Substitutions in a minibinder against a Streptomyces integrase

An arginine stands out at this site on a Streptomyces integrase, lying among other arginines on a helix that faces the acidic side chains of a 94-residue minibinder. Every structure here is a prediction, and every statement about binding is inferred from those predictions without measurement.

Target sequence: MSPGERSERTRNGYAKDWAVWSAFCAETGLPLSAVTSSSLVRFVEWLWTQPGWTDGTRTAPSTIDRRLAGTVVTARTEHGVTVERNVARDARRRLRQLVEQMEDSAETRGRGPWPW

Starting binder: MSKKKLSKKQKEAYLEELFDSALDNLEEAIKESKDEKERKELKKHAKELRKAYEEAKKAGLDDKSSEIILEALADFAEGKKKPSKVIKKIEELI

Predicted starting complex, target first:
């Protein structure tokens, strides 16, 4: 059952996404229910600046995208928060802008983990 | 005991969010593309993805089909699967 087990483990990682959102809210003073377009943009920017590991590497863009999805879905389905559809659109745009800026810098090695 | 499985409500919510993510990423790539042929191909993929997903929803997704589509969309978000492969996977379930 490798594919099914991996899918279950991947989806269980969404609970970890909520924990990361909670840490962001604690640091910034936002209530956990403040899942809005502007707060998610701030969340992306906060995640972008977080050290991923001790050597200062950034959190991977695909991981940030997962954090956004996990936050929105968990808020809506587990905490009764009214979250508009497409609430994360501006945040995903911001993430893409950050990736593009990185690719234009001395650290440019391509478009990172984006599918194209 | 093992971890709890995603509820039907959670699966539907994740499907919708990952679908929205895939379309947002394609739309941004379209806006950024300087090659007309590339832009046209990306527009085609966005249209096909939207059509395939809407048709799958109309047909009614059982638990197994939902898991397959969810995994395909997750792979897309991680850069492990091209848009055409995601679209084909969804279309095969209809």
């Amino acid at each position: 059952m490798s594919p099914g087990e991996r899918s279950e483990r991947t989806r269980n990682g969404y609970a970890k996404d909520w924990a990361v959102w909670s840490a962001f809210c604690a640091e910034t003073g936002l209530p956990l229910s403040a899942v809005t377009s502007s707060s998610l943009v701030r969340f992306v920017e906060w995640l972008w600046t977080q050290p991923g590991w001790t050597d200062g590497t950034r959190t991977a863009p695909s991981t940030i995208d997962r954090r956004l999805a996990g936050t929105v879905v968990t808020a809506r389905t587990e905490h009764g928060v009214t979250v508009e559809r497409n609430v994360a659109r501006d945040a995903r745009r911001r993430l893409r802008q950050l990736v593009e800026q990185m690719e234009d810098s001395a650290e440019t090695r391509g478009r990172g983990p984006w599918p194209w | 005991m093992s971890k709890k499985k995603l509820s039907k409500k959670q699966k539907e919510a994740y499907l919708e969010e990952l679908f929205d993510s895939a379309l947002d990423n394609l739309e941004e790539a379209i806006k950024e593309s300087k090659d007309e042929k590339e832009r046209k191909e990306l527009k085609k993929h966005a249209k096909e993805l939207r059509k395939a997903y809407e048709e799958a929803k109309k047909a009614g997704l059982d638990d197994k089909s939902s898991e397959i589509i969810l995994e395909a969309l997750a792979d897309f978000a991680e850069g492990k699967k091209k848009p055409s492969k995601v679209i084909k996977k969804i279309e095969e379930l209809i």

That arginine is the target's Arg92, which forms salt bridges with Glu17 and Asp24 on the binder's first helix. The same helix crosses a less polar patch around the target's Ala69 and Val73. Substitutions are always in the binder, and each variant is built on, and compared with, the best design so far.

The first variant combines Gln10 to Glu, Ser21 to Asp, Asp24 to Glu and Glu67 to Gln, and computed binding goes down sharply. No reliable pose emerges, so explanations must be inferred from the earlier contacts. Ser21 hydrogen-bonds to the target's Asp65, which may repel an aspartate, while a neutral Gln67 on the third helix cannot keep the salt bridge to the target's Arg11.

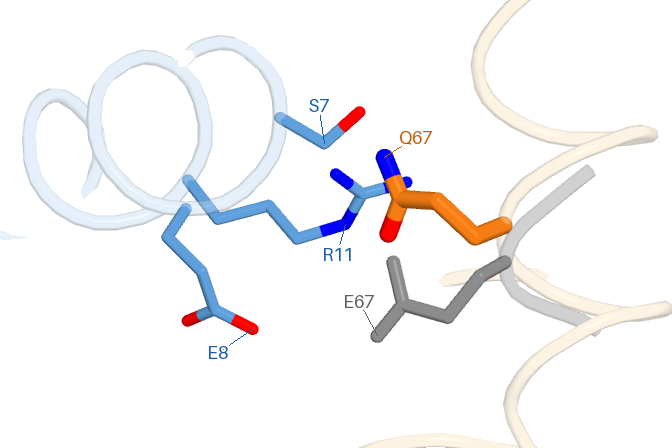
Glu67 to Gln, overlaid on the earlier pose near the target's Ser7, Glu8 and Arg11, with the old side chain gray, the new one orange and target residues blue. Throughout, dashed lines are the polar contacts of just the one model drawn; only those that persist from model to model count as bonds in the text.

With Gln10 to Glu, Asp24 to Glu, Asn25 to Glu and Glu28 to Asp, computed binding again falls far, and the placement is uncertain. Asn25 rests against the target's Trp114, and Asp24 and Glu28 pair with target arginines. Those two stay acidic, but positions 10 and 25 gain negative charge, which may not suit their surroundings.

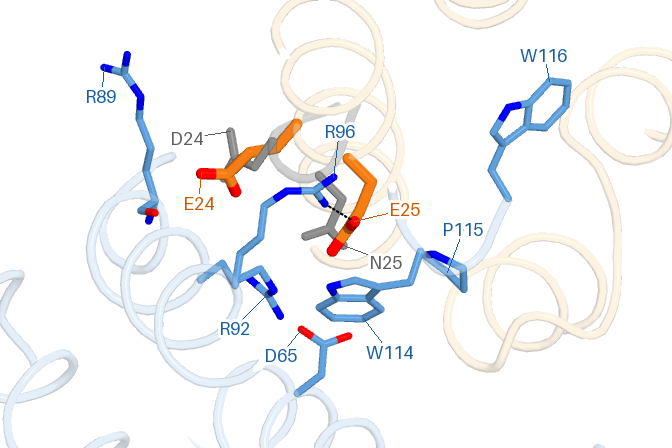
Asp24 to Glu and Asn25 to Glu, with the target's Asp65, Arg89, Arg92 and Trp114.

Lys9 to Ile, Tyr14 to Asn, Leu26 to Ala and Glu67 to Ile bring a large drop in computed binding. The binder's Tyr14 covers the target's Tyr14, Gly70 and Val73, and Leu26 touches the target's Trp116. Smaller side chains would cover less of these surfaces, which may be why the model finds no convincing complex.

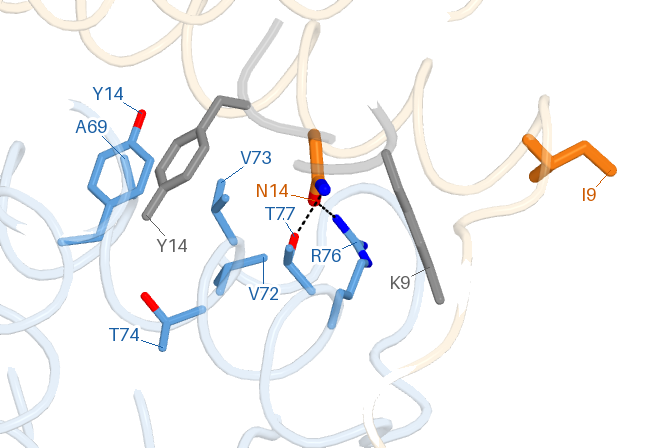
Tyr14 to Asn and Lys9 to Ile, with the target's Tyr14, Val73 and Thr77.

Computed binding after Leu6 to Phe, Ala13 to Leu, Glu17 to Ile and Asp24 to Asn is much lower. The pose is unresolved, but neither Ile17 nor Asn24 can form a salt bridge with the target's Arg92. Added hydrophobic bulk apparently does not compensate.

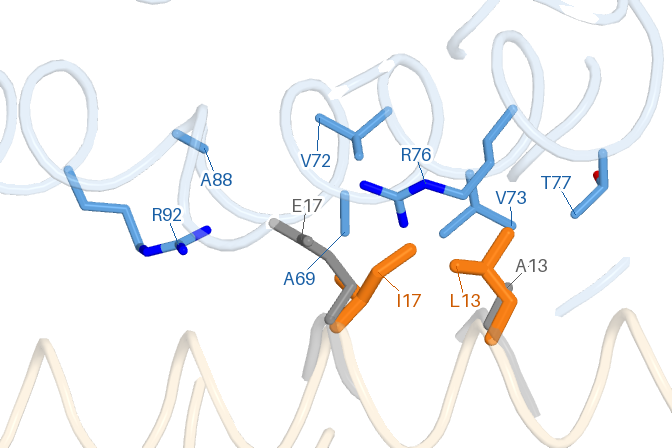
Glu17 to Ile and Ala13 to Leu, overlaid on the earlier pose beside the target's Ala69, Val73 and Arg92.

Next come Lys3 to Leu, Lys9 to Phe, Ser21 to Glu and Leu70 to Val, and computed binding drops steeply, with no dependable pose. Lys3 and Leu70 contribute little contact beforehand, and Lys9 leans on the target's Thr77. An acid at position 21, beside the target's Asp65, is again a suspect.

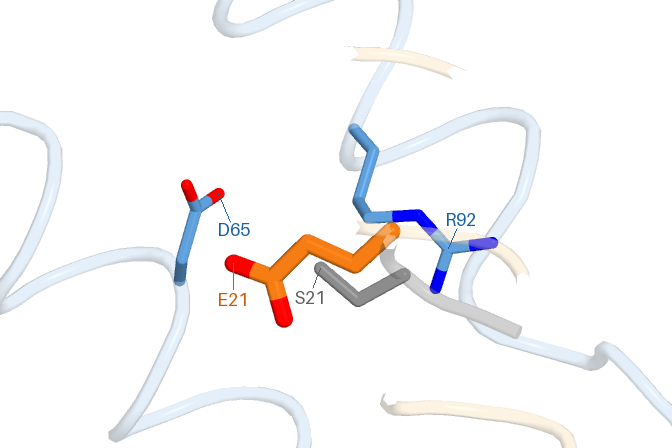
Ser21 to Glu, with the target's Asp65 and Arg92.

Glu16 to Asp, Asn25 to Gln, Glu28 to Asp and Leu70 to Phe send computed binding a long way down. The shorter Asp16 might miss the target's Arg85, which Glu16 reaches. With the binder's position uncertain, however, the contacts do not explain so large a loss from mostly conservative changes.

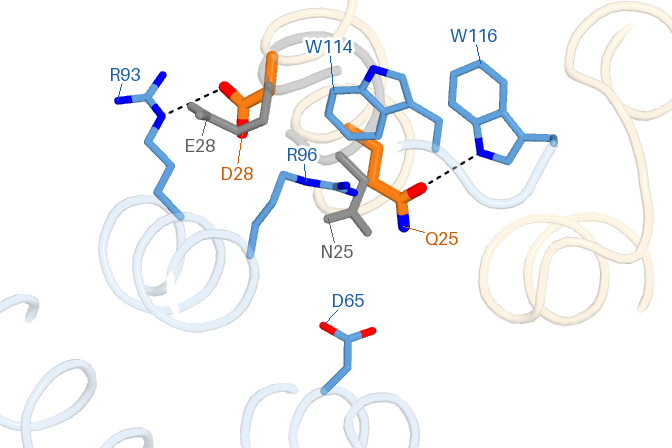
Glu28 to Asp and Asn25 to Gln, with the target's Arg93, Arg96 and Trp114.

With Lys5 to Gly, Leu6 to Met, Gln10 to Lys and Asn25 to Gln, computed binding goes up. Lys10 replaces a hydrogen bond to the target's Glu78 with a salt bridge and lies against its Val73. Met6 keeps the loop's contact with the target's Arg11, while Gly5 and Gln25 only graze the target. Elsewhere, the binder's Ser21 and Glu71 gain hydrogen bonds to the target's Arg92 and Thr10, respectively. No single substitution can take the credit, and all four are carried forward.

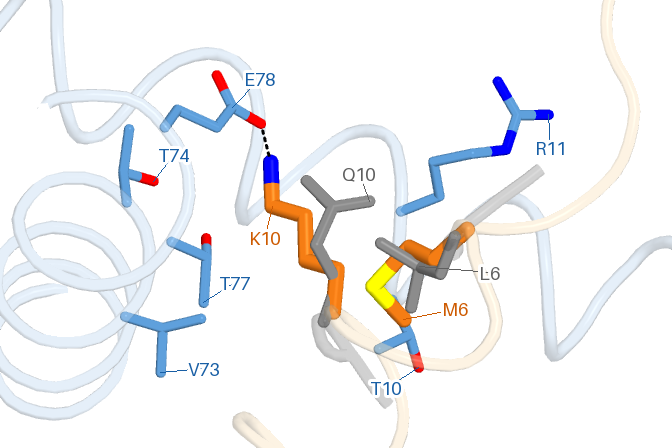
Gln10 to Lys and Leu6 to Met, with the target's Arg11, Val73 and Glu78.

Lys10 to Glu, Leu26 to Val, Ala29 to Leu and Glu71 to Ala lower computed binding greatly and leave the pose in doubt. Glu10 cannot pair with the target's Glu78, Ala71 cannot hydrogen-bond to its Thr10, and both residues that lie against its Trp116 change size. Any of these could contribute.

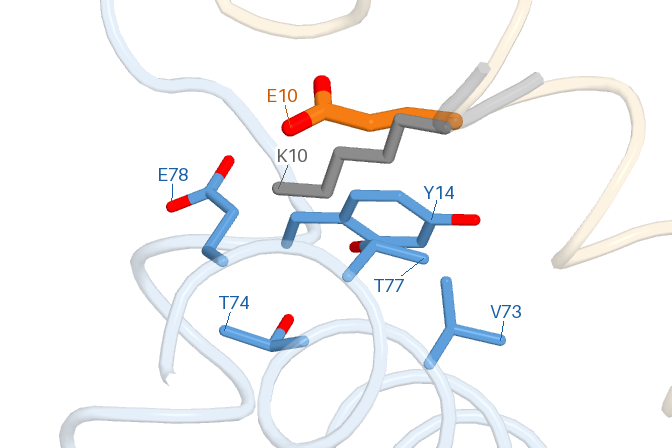
Lys10 to Glu, with the target's Val73, Thr77 and Glu78.

For Met6 to Leu, Ala13 to Glu, Tyr14 to Ile and Gln25 to Gly, computed binding goes down heavily, without a trustworthy pose. A branched isoleucine may fit poorly where the tyrosine ring lies over the target's Ala69, Gly70 and Val73, and glycine may loosen the first helix.

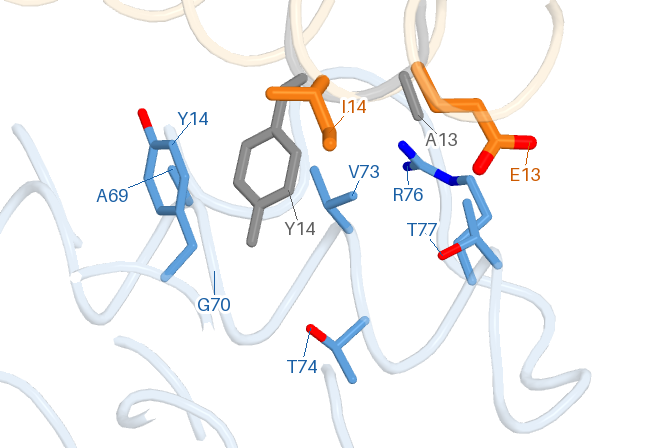
Tyr14 to Ile and Ala13 to Glu, overlaid on the earlier pose near the target's Gly70, Val73 and Arg76.

The set of Lys4 to Met, Tyr14 to Lys, Glu16 to Phe and Glu17 to Ala also cuts computed binding severely. Lys4 and Glu16 only brush the target, so the likelier causes of the unsettled pose are losing the ring at position 14 and the acid that reaches the target's Arg92.

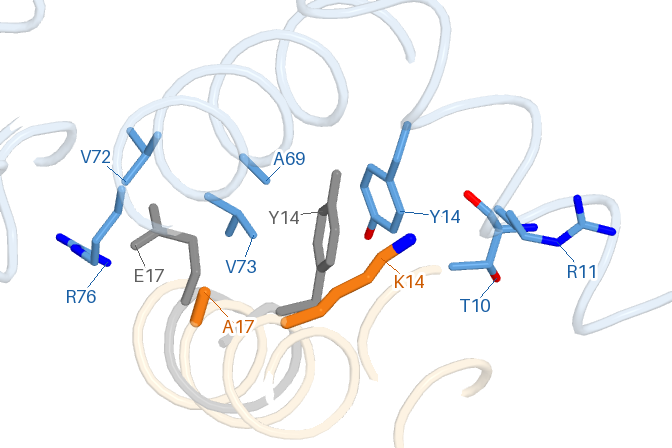
Tyr14 to Lys and Glu17 to Ala, overlaid on the earlier pose near the target's Tyr14, Ala69 and Val73.

When Ala13 to Gly, Glu17 to Gly, Gln25 to Asn and Glu78 to Lys are combined, computed binding plunges and no clear pose remains. Glycine at 17 removes the side chain that spans the target's Val73 and Arg92. On the third helix, Lys78 puts a positive charge where the binder's glutamate pairs with the target's Arg66.

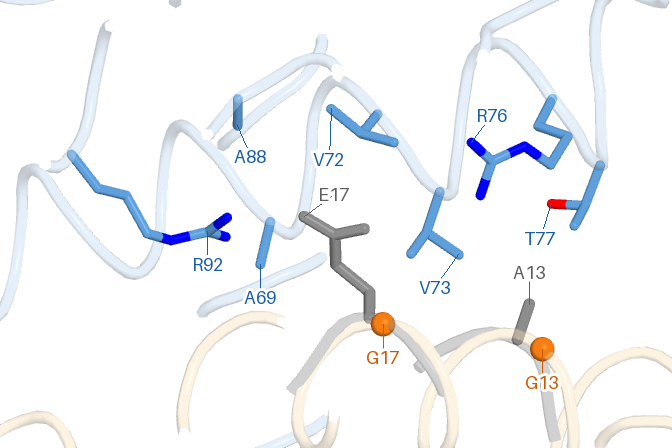
Glu17 to Gly and Ala13 to Gly, overlaid on the earlier pose beside the target's Ala69, Val73 and Arg92.

Ala13 to Glu, Tyr14 to Phe, Asp24 to Leu and Glu78 to Gln give far weaker computed binding and an unreliable pose. The ring at 14 survives, but the acids facing the target's Arg89 and Arg66 do not. Whether the tyrosine hydroxyl matters cannot be separated from those losses.

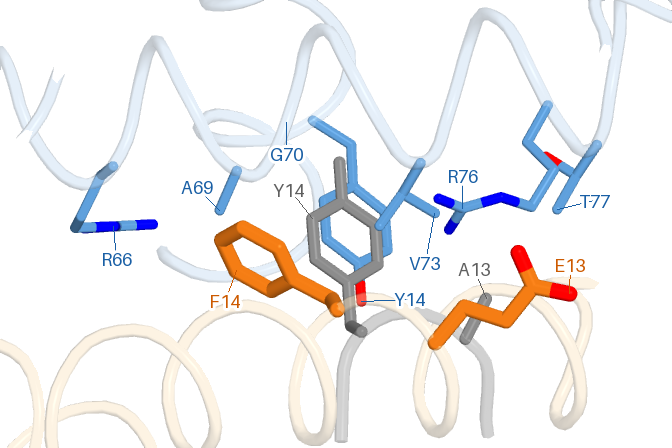
Tyr14 to Phe and Ala13 to Glu, with the target's Arg66, Gly70, Val73 and Arg76.

Glu28 to Asp, Leu70 to Tyr and Glu78 to Asp raise computed binding. Asp28 keeps the salt bridge to the target's Arg93 and adds contact with its Arg96. Tyr70 moves from the target's Thr10, which the leucine touches, to a hydrogen bond with its Arg66. Asp78 gives up that arginine and hydrogen-bonds to the side chain and backbone of the target's Ser62, a role that plausibly suits a short carboxylate. The binder's Leu18 also settles onto the target's Asp65 and Ala69, although Glu17 leaves the target's Val73 and Glu71 loses its hydrogen bond. All three substitutions are kept.

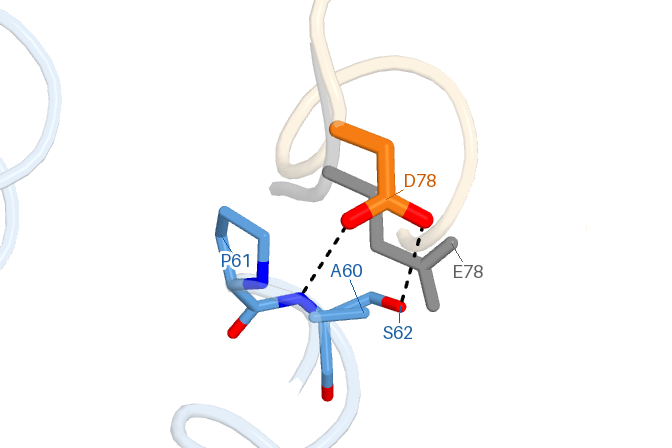
Glu78 to Asp, with the old binder overlaid on the new pose beside the target's Ala60, Pro61 and Ser62.

Following Lys10 to Glu, Ala13 to Glu, Asp24 to Glu and Gln25 to Arg, computed binding rises. Glu13 stays against the target's Val73 and adds a salt bridge to its Arg76. Arg25 trades the target's Trp114 for a salt bridge with its Asp65, and Glu24 preserves the pairing with its Arg89 and Arg92. Glu10 hydrogen-bonds to the target's Thr77 but now has a like charge close to its Glu78, so it may be merely tolerated. All four are carried forward. Glu10, Glu13 and Glu24 each appear in earlier variants that fare badly, showing how little a grouped result says about one member.

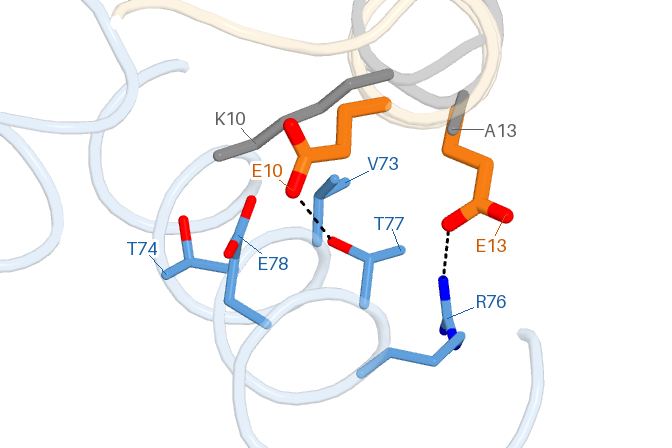
Lys10 to Glu and Ala13 to Glu, with the target's Val73, Arg76, Thr77 and Glu78.

Glu13 to Asp, Glu17 to Trp, Tyr70 to Arg and Asp75 to Glu drive computed binding far down, with no secure placement. Asp13 may fall short of the target's Arg76, Trp17 cannot form a salt bridge with its Arg92, and Arg70 brings positive charge toward an already basic surface.

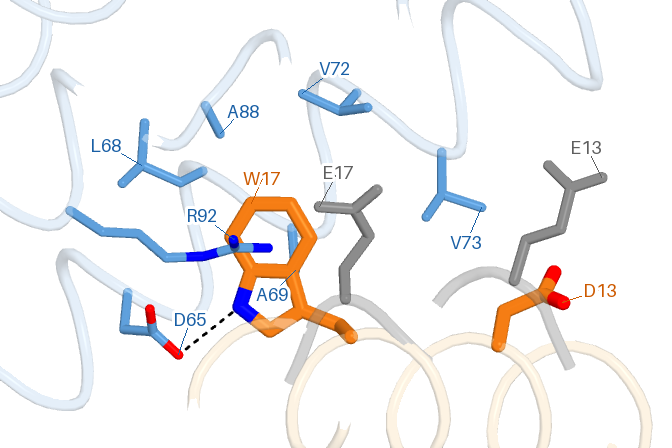
Glu17 to Trp and Glu13 to Asp, with the target's Ala69, Val73 and Arg92.

With Lys4 to Gln, Asp20 to His, Glu24 to Ser and Glu27 to Arg, the fall in computed binding is large and the pose ambiguous. Of the replaced residues, only Glu24 engages the target firmly, making the loss of its salt bridges to the target's Arg89 and Arg92 the simplest explanation.

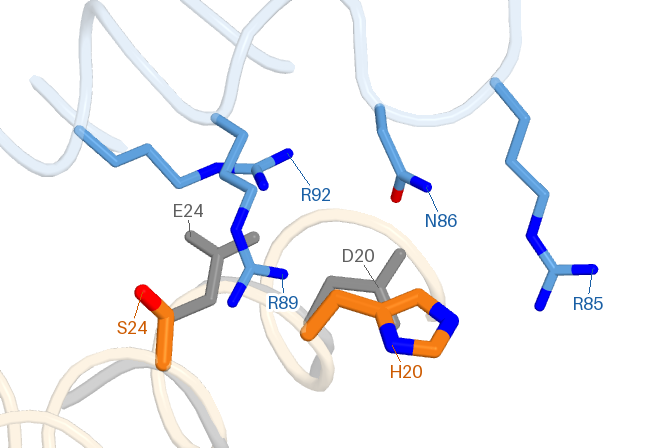
Glu24 to Ser and Asp20 to His, overlaid on the earlier pose near the target's Arg85, Arg89 and Arg92.

Glu24 to Asp, Asp28 to Phe and Asp78 to Gln reduce computed binding sharply, leaving no credible pose. Aspartate serves at 24 in earlier designs, so suspicion falls on the other two. Phe28 cannot form salt bridges with the target's Arg93 and Arg96, and the longer, neutral Gln78 may fit its Ser62 poorly.

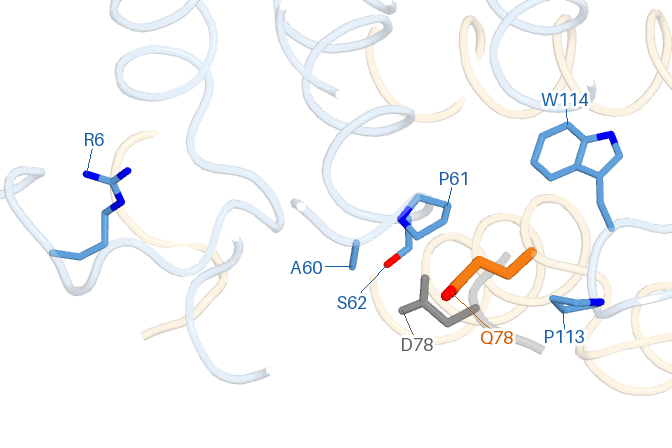
Asp78 to Gln, with the target's Pro61, Ser62 and Trp114.

The best design overall is the variant that introduces Arg25. It carries Gly5, Met6, Glu10, Glu13, Glu24, Arg25, Asp28, Tyr70 and Asp78. Its interface is confidently modelled, and its computed binding is far above that of the starting binder.

Final binder: MSKKGMSKKEKEEYLEELFDSALERLEDAIKESKDEKERKELKKHAKELRKAYEEAKKAGLDDKSSEIIYEALADFADGKKKPSKVIKKIEELI

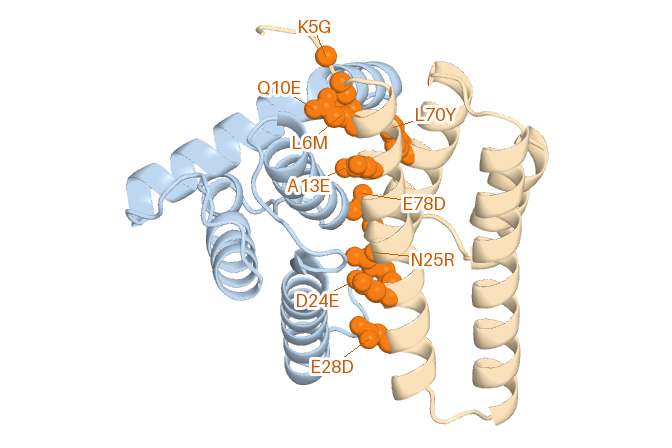
The final complex, with the target pale blue, the binder pale orange and side chains that differ from the start as orange spheres.

The predictions favor a first helix that presents acids to the target's arginines: Glu13 to Arg76, Glu17 to Arg92, Asp or Glu at 24 to Arg89 and Arg92, and Asp28 and Glu32 to Arg93 and Arg96. They also favor the binder's Tyr14 and Leu18 covering the patch around the target's Ala69, with a small polar Ser21 and a basic Arg25 meeting its Asp65. On the third helix, the preferred design places Tyr70 against the target's Thr10 and Asp78 against its Ser62. The changes to avoid appear to be removing the acid at 17, 24, 28 or 78, replacing the binder's Tyr14, and placing an acid at 21 or 25. Because no substitution is tested alone, each of these preferences remains an inference.